# Nanobody edits against a YCII-related domain

The target is a YCII-related domain-containing protein from Actinomycetes, and the sequence used may represent a single domain of it.

Target sequence: MSQYLLSIYQPDGPVPDAEILKPIMRELGTLNEEMKAAGAWVFAAGLYPADTATVLRPQGDDVLITDGPFTEGKEHLGGFTVVDVDDLDAALGWARRLAKIVTLPVEVRPFQH

Starting nanobody: EVQLVESGGRLVRTGGSLRLSCAASGFTSSIFVMGWFRQAPGKEREVVAAIWWDDSSTWHADFVKGRFTISRDNAKNTVYLQMNSLKPEDTAVYYCAAKKRGIYLSRRNVDYWGQGTQVTVSS

The site centres on a proline-rich stretch of the target, from Gln10 to Asp17, and the following helix, which bears Glu19, Ile20, Leu21 and Ile24. Target Val102, Thr103 and Leu104 complete it. Residues are numbered sequentially along each chain, not by an antibody scheme.

All structures and binding outcomes here are computed, not measured. Each step is compared with the working design, the best so far.

## 1. Trp59Ser and Ile103Ser

Binder Trp59, in CDR2, rests against target Gly13 and Pro14, while Ile103, in CDR3, meets target Pro16 and Ile20. With serine at both positions, the modelled interaction gets far weaker. No reliable pose emerges; lost nonpolar surface is a plausible cause, though this step cannot separate the edits.

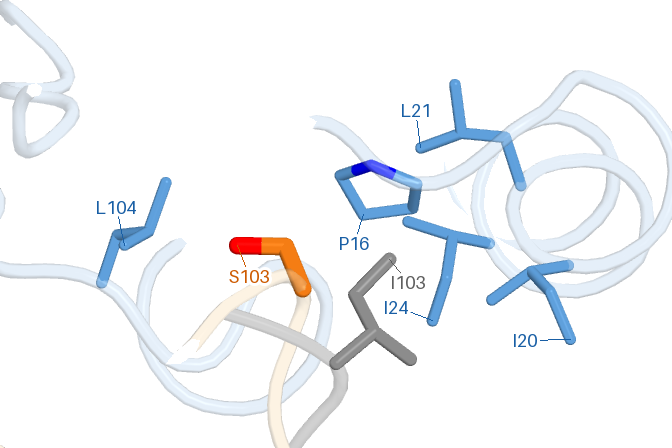
Ile103Ser laid onto the earlier pose, with the old side chain gray, the new one orange, and target Pro16, Ile20, Leu21, Ile24 and Leu104 blue. These views use one predicted model apiece and draw its polar contacts as dashes; some don't hold up in repeat predictions, and the text doesn't count them.

## 2. Gly102Ser

Gly102, in CDR3, only grazes target Thr103. Serine strengthens the modelled interaction and enters the working design. It hydrogen-bonds to Thr103, and binder Ile103 now also reaches target Ile24, suggesting that the new bond helps seat the loop.

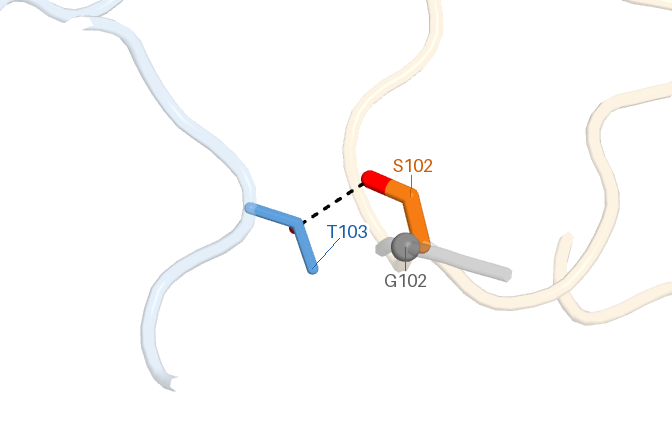
Gly102Ser beside target Thr103.

## 3. Ile103Gly

This edit removes the binder side chain lying against target Pro16, Ile20 and Ile24. By the model, the variant is far less likely to bind. It cannot be placed with confidence, probably because glycine leaves this hydrophobic patch uncovered and loosens CDR3.

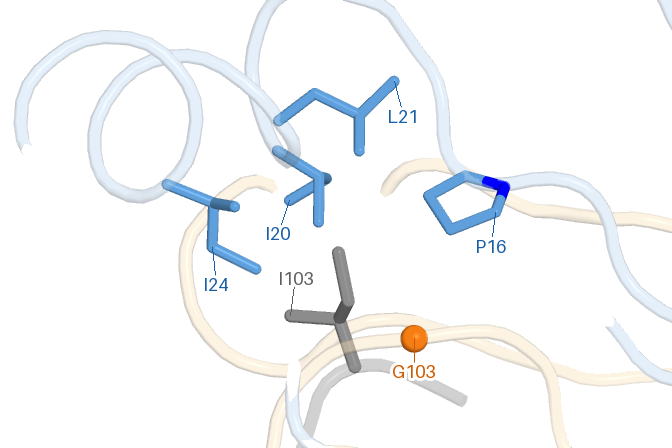
Ile103Gly laid onto the earlier pose, with target Pro16, Ile20, Leu21 and Ile24.

## 4. Ser102Val

Valine replaces the binder serine that hydrogen-bonds to target Thr103. The modelled interaction weakens sharply, leaving no dependable pose. Valine lacks a hydroxyl, and its branched side chain may also crowd the site.

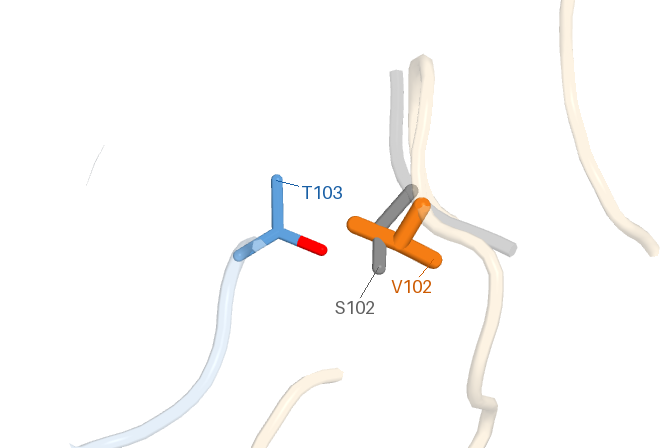
Ser102Val beside target Thr103.

## 5. Leu105Phe

Leu105, in CDR3, makes only marginal contact with target Pro14. With phenylalanine, the modelled interaction gets weaker. The ring settles against Pro14, but binder Tyr104 loses target Pro16, and binder Ser57 shifts its hydrogen bond with target Asp17 to that residue's backbone. The added bulk may disturb neighbouring contacts.

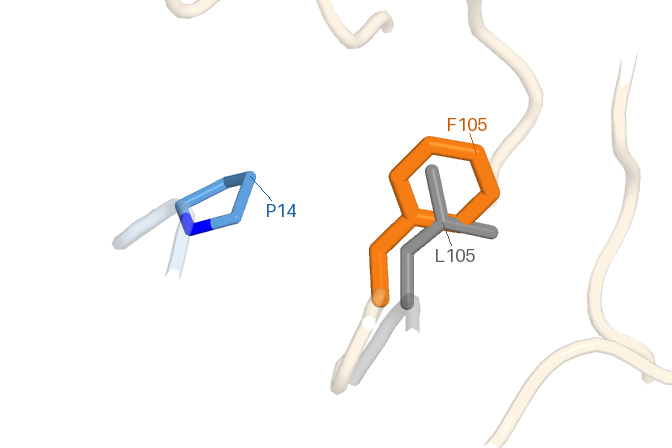
Leu105Phe beside target Pro14.

## 6. Trp59Met

In the working design, binder Trp59 covers target Gly13, Pro14 and Val15. Methionine makes binding much less likely by the model, and no trustworthy pose is found. A flexible nonpolar chain apparently cannot stand in for a broad, flat ring.

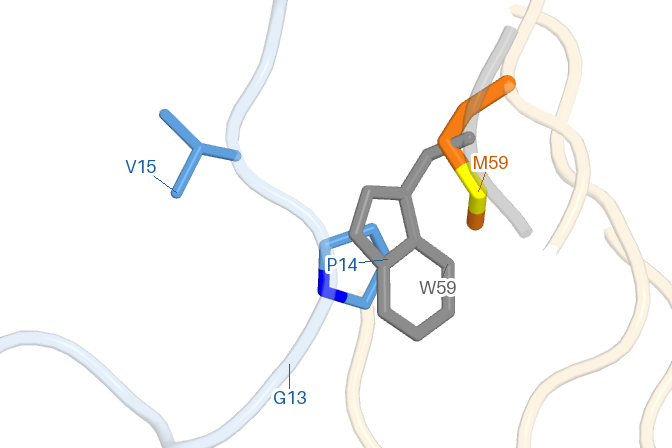
Trp59Met with target Gly13, Pro14 and Val15.

## 7. Ser102Tyr

Binder Ser102, the hydrogen-bond partner of target Thr103, becomes tyrosine. The modelled interaction is far weaker, and the pose is uncertain. Tyrosine retains a hydroxyl, but probably holds it too far out, on a ring too large for the space.

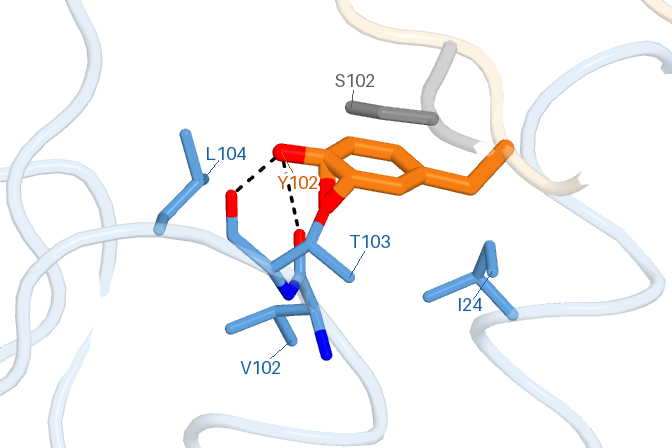
Ser102Tyr with target Ile24, Val102, Thr103 and Leu104.

## 8. Tyr104Val

Tyr104, in CDR3, lies against target Pro16 and Leu104. Valine leaves the modelled interaction about the same, so tyrosine stays. The valine touches target Pro11 and Leu104, while binder Ile103 loses target Pro16 and binder Ser57 switches to the backbone of target Asp17. These gains and losses may roughly cancel.

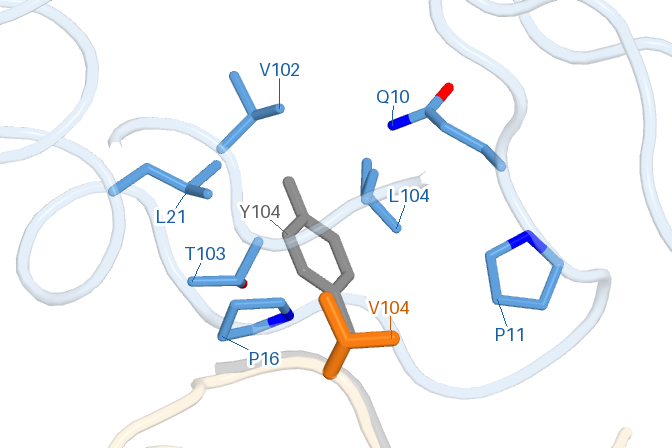
Tyr104Val among target residues including Pro11, Pro16 and Leu104.

## 9. Asp55Asn

Asp55, in CDR2, has no consistent contact with the target. With asparagine, the nanobody is more likely to bind, by the model, and the edit is carried forward. Asn55 hydrogen-bonds to target Glu19 and rests against both it and Ile20, although binder Trp53 and Ser57 lose contact with Ile20. Removing a negative charge probably eases the approach to the acidic Asp17 and Glu19 of the target.

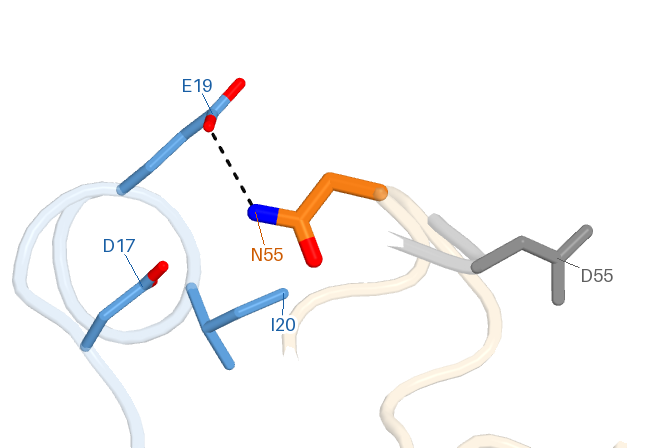
Asp55Asn, with the old binder laid onto the new pose, beside target Asp17, Glu19 and Ile20.

## 10. Trp52His and Arg101Leu

Trp52, in CDR2, spans target Pro14, Val15, Pro16 and Ile20, whereas Arg101, in CDR3, just brushes target Thr103. Together the edits greatly weaken the modelled interaction, and no reliable pose remains. The tryptophan's extensive contacts make its loss the likelier cause, but neither edit is tested alone.

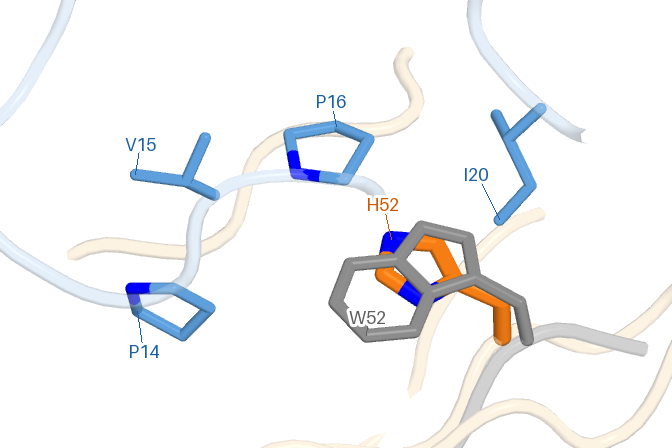
Trp52His with target Pro14, Val15, Pro16 and Ile20.

## 11. Leu105Ile

Binder Leu105, at the fringe of target Pro14, is exchanged for its isomer. The modelled interaction is essentially unchanged, and leucine is retained. Isoleucine makes fuller contact with Pro14, but as with phenylalanine, that contact brings no net predicted benefit.

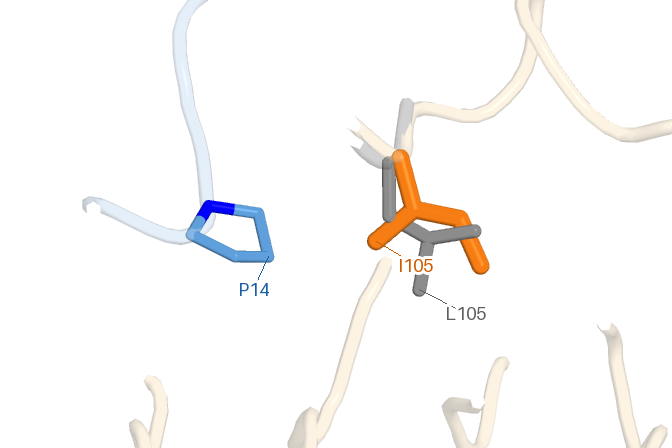
Leu105Ile beside target Pro14.

## 12. Tyr104Leu and Arg108Gln

In CDR3, Tyr104 contacts target Pro16 and Leu104, and Arg108, initially salt-bridged to target Glu75, now scarcely reaches it. The double variant is far less likely to bind, by the model. The new leucine keeps only target Leu104, and Gln108 finds no steady partner. In CDR2, Asn55 loses target Glu19, while Asp54 gains target Ile20 and Ser57 bonds to the backbone of target Asp17. The binder may have shifted, and neither edit can be singled out.

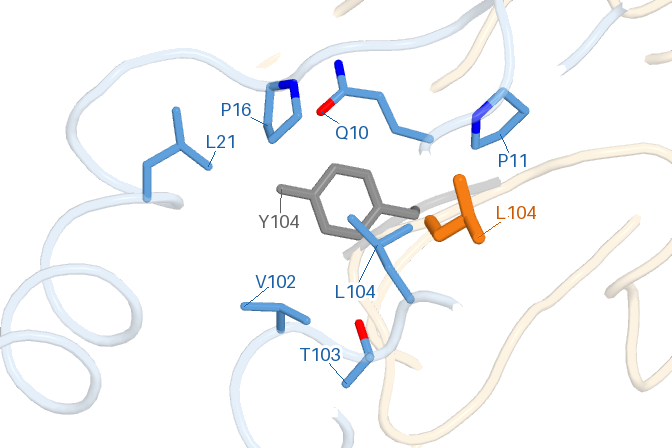
Tyr104Leu among target residues including Pro11, Pro16 and Leu104.

## 13. Trp59Phe

A smaller aromatic ring replaces binder Trp59 over target Gly13, Pro14 and Val15. The modelled interaction becomes much weaker. Phenylalanine reaches only Pro14, and binder Asn55 loses target Glu19 and Ile20, though binder Trp53 regains Ile20. Taken with the methionine result, this suggests that the position needs the full breadth of tryptophan.

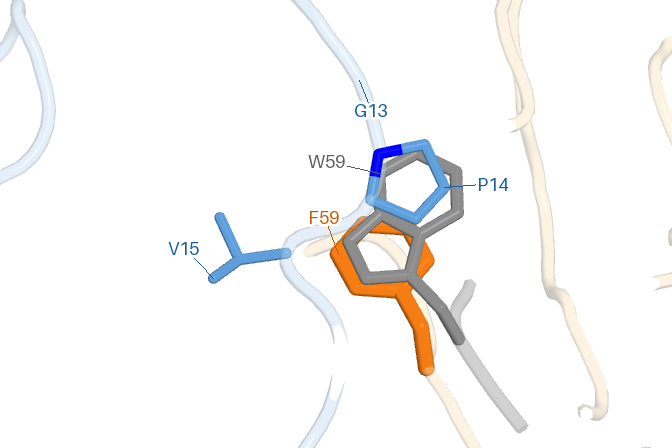
Trp59Phe with target Gly13, Pro14 and Val15.

## 14. Asp54Ser and Ile103Pro

Asp54, in CDR2, skims target Ile20, and binder Ile103 now contacts target Pro16, Ile20, Leu21 and Ile24. The modelled interaction gets stronger, and both edits join the working design. Ser54 remains peripheral, and Pro103 keeps all those partners except Leu21, so the contacts do not explain the gain. Proline may stiffen CDR3, or serine may reduce repulsion from the target's acidic residues.

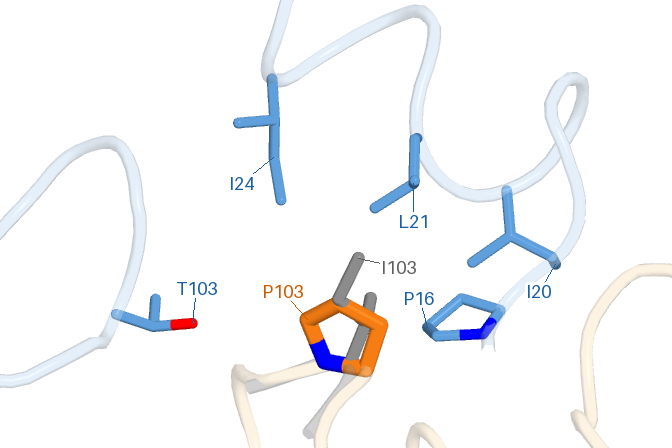
Ile103Pro with target Pro16, Ile20, Leu21, Ile24 and Thr103.

## 15. Ser102Lys

Binder Ser102 both hydrogen-bonds to and nestles against target Thr103. Lysine makes the modelled interaction far weaker. It still touches Thr103 but forms no hydrogen bond; binder Pro103 loses target Ile20, while binder Tyr104 gains target Leu21. Again, a larger residue seems unable to reproduce serine's close polar fit.

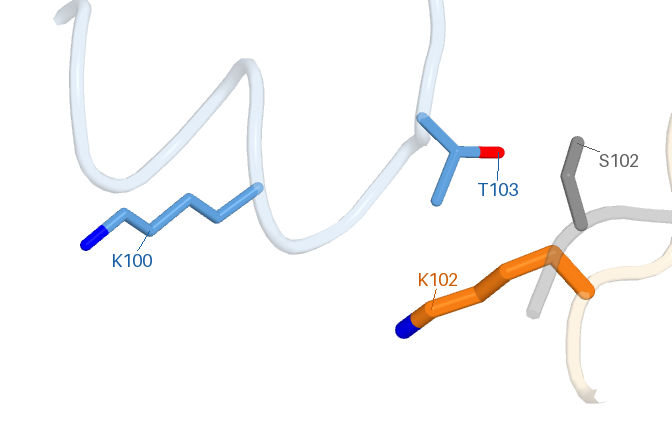
Ser102Lys with target Lys100 and Thr103.

## 16. Ser106Val

Ser106, in CDR3, sits against target Pro11. By the model, the valine variant is about as likely to bind, and it is not adopted. Valine keeps the Pro11 contact, while binder Arg107 comes near the like-charged target Lys74 and binder Pro103 loses target Ile20. These changes may offset any benefit of added nonpolar surface.

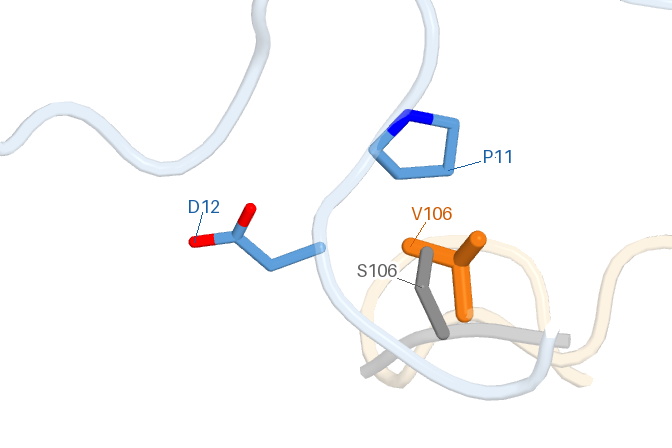
Ser106Val with target Pro11 and Asp12.

## 17. Pro103Lys

Lysine replaces binder Pro103 amid target Pro16, Ile20 and Ile24. A much weaker modelled interaction follows. Only the Ile20 contact survives, although binder Ser102 gains a hydrogen bond to the backbone of target Thr103. A long, charged chain probably suits this hydrophobic patch poorly.

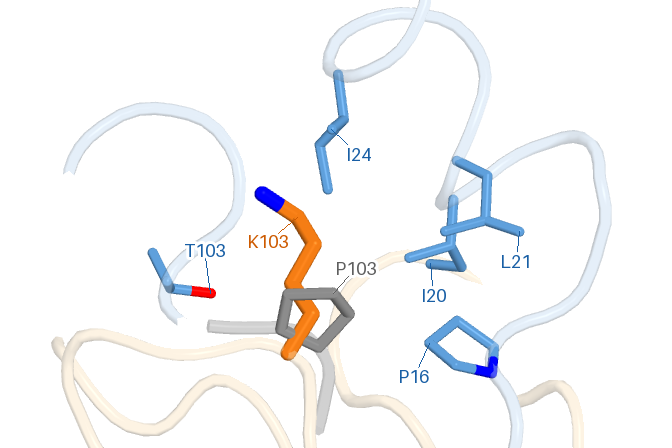
Pro103Lys with target Pro16, Ile20, Leu21, Ile24 and Thr103.

## 18. Trp52Phe

Binder Trp52, lying across target Pro14, Val15, Pro16 and Ile20, becomes phenylalanine. The modelled interaction gets weaker, so tryptophan stays. Phenylalanine touches the same residues, which leaves the decline unexplained, though its smaller ring may cover them less completely.

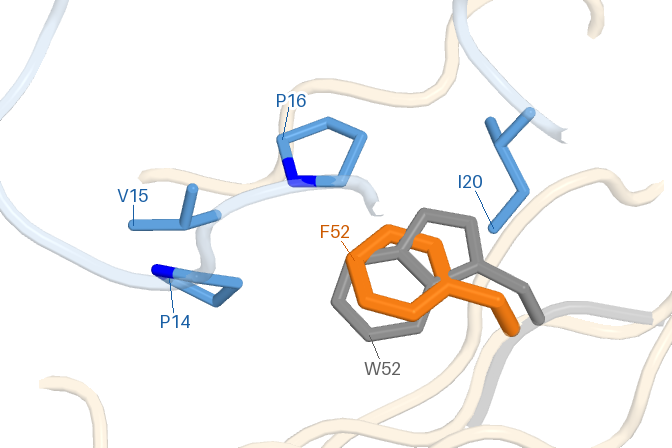
Trp52Phe with target Pro14, Val15, Pro16 and Ile20.

## The final design and what the target favors

The best design carries Asp54Ser, Asp55Asn, Gly102Ser and Ile103Pro. By the model it is far more likely to bind than the starting nanobody, and its interface is predicted with moderate confidence.

Final nanobody: EVQLVESGGRLVRTGGSLRLSCAASGFTSSIFVMGWFRQAPGKEREVVAAIWWSNSSTWHADFVKGRFTISRDNAKNTVYLQMNSLKPEDTAVYYCAAKKRSPYLSRRNVDYWGQGTQVTVSS

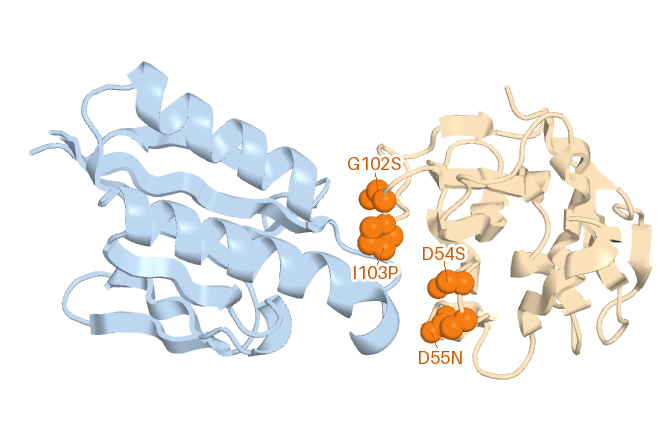
The final complex, with the target pale blue, the binder pale orange, and side chains that differ from the start as orange spheres.

The predictions favor tryptophans at binder positions 52 and 59, spread over the target's proline-rich loop, and a compact nonpolar residue, proline or isoleucine, at 103 against target Pro16, Ile20 and Ile24. Around this core they favor small, neutral hydrogen-bonding side chains: serine at 102 for target Thr103, and asparagine at 55 for target Glu19. Valine at binder position 104 or 106, or isoleucine at 105, is tolerated without gain.

They disfavor shrinking either tryptophan, anything larger than serine at 102, glycine or lysine at 103, aspartate at 55, phenylalanine at 105, and the pairing of Tyr104Leu with Arg108Gln.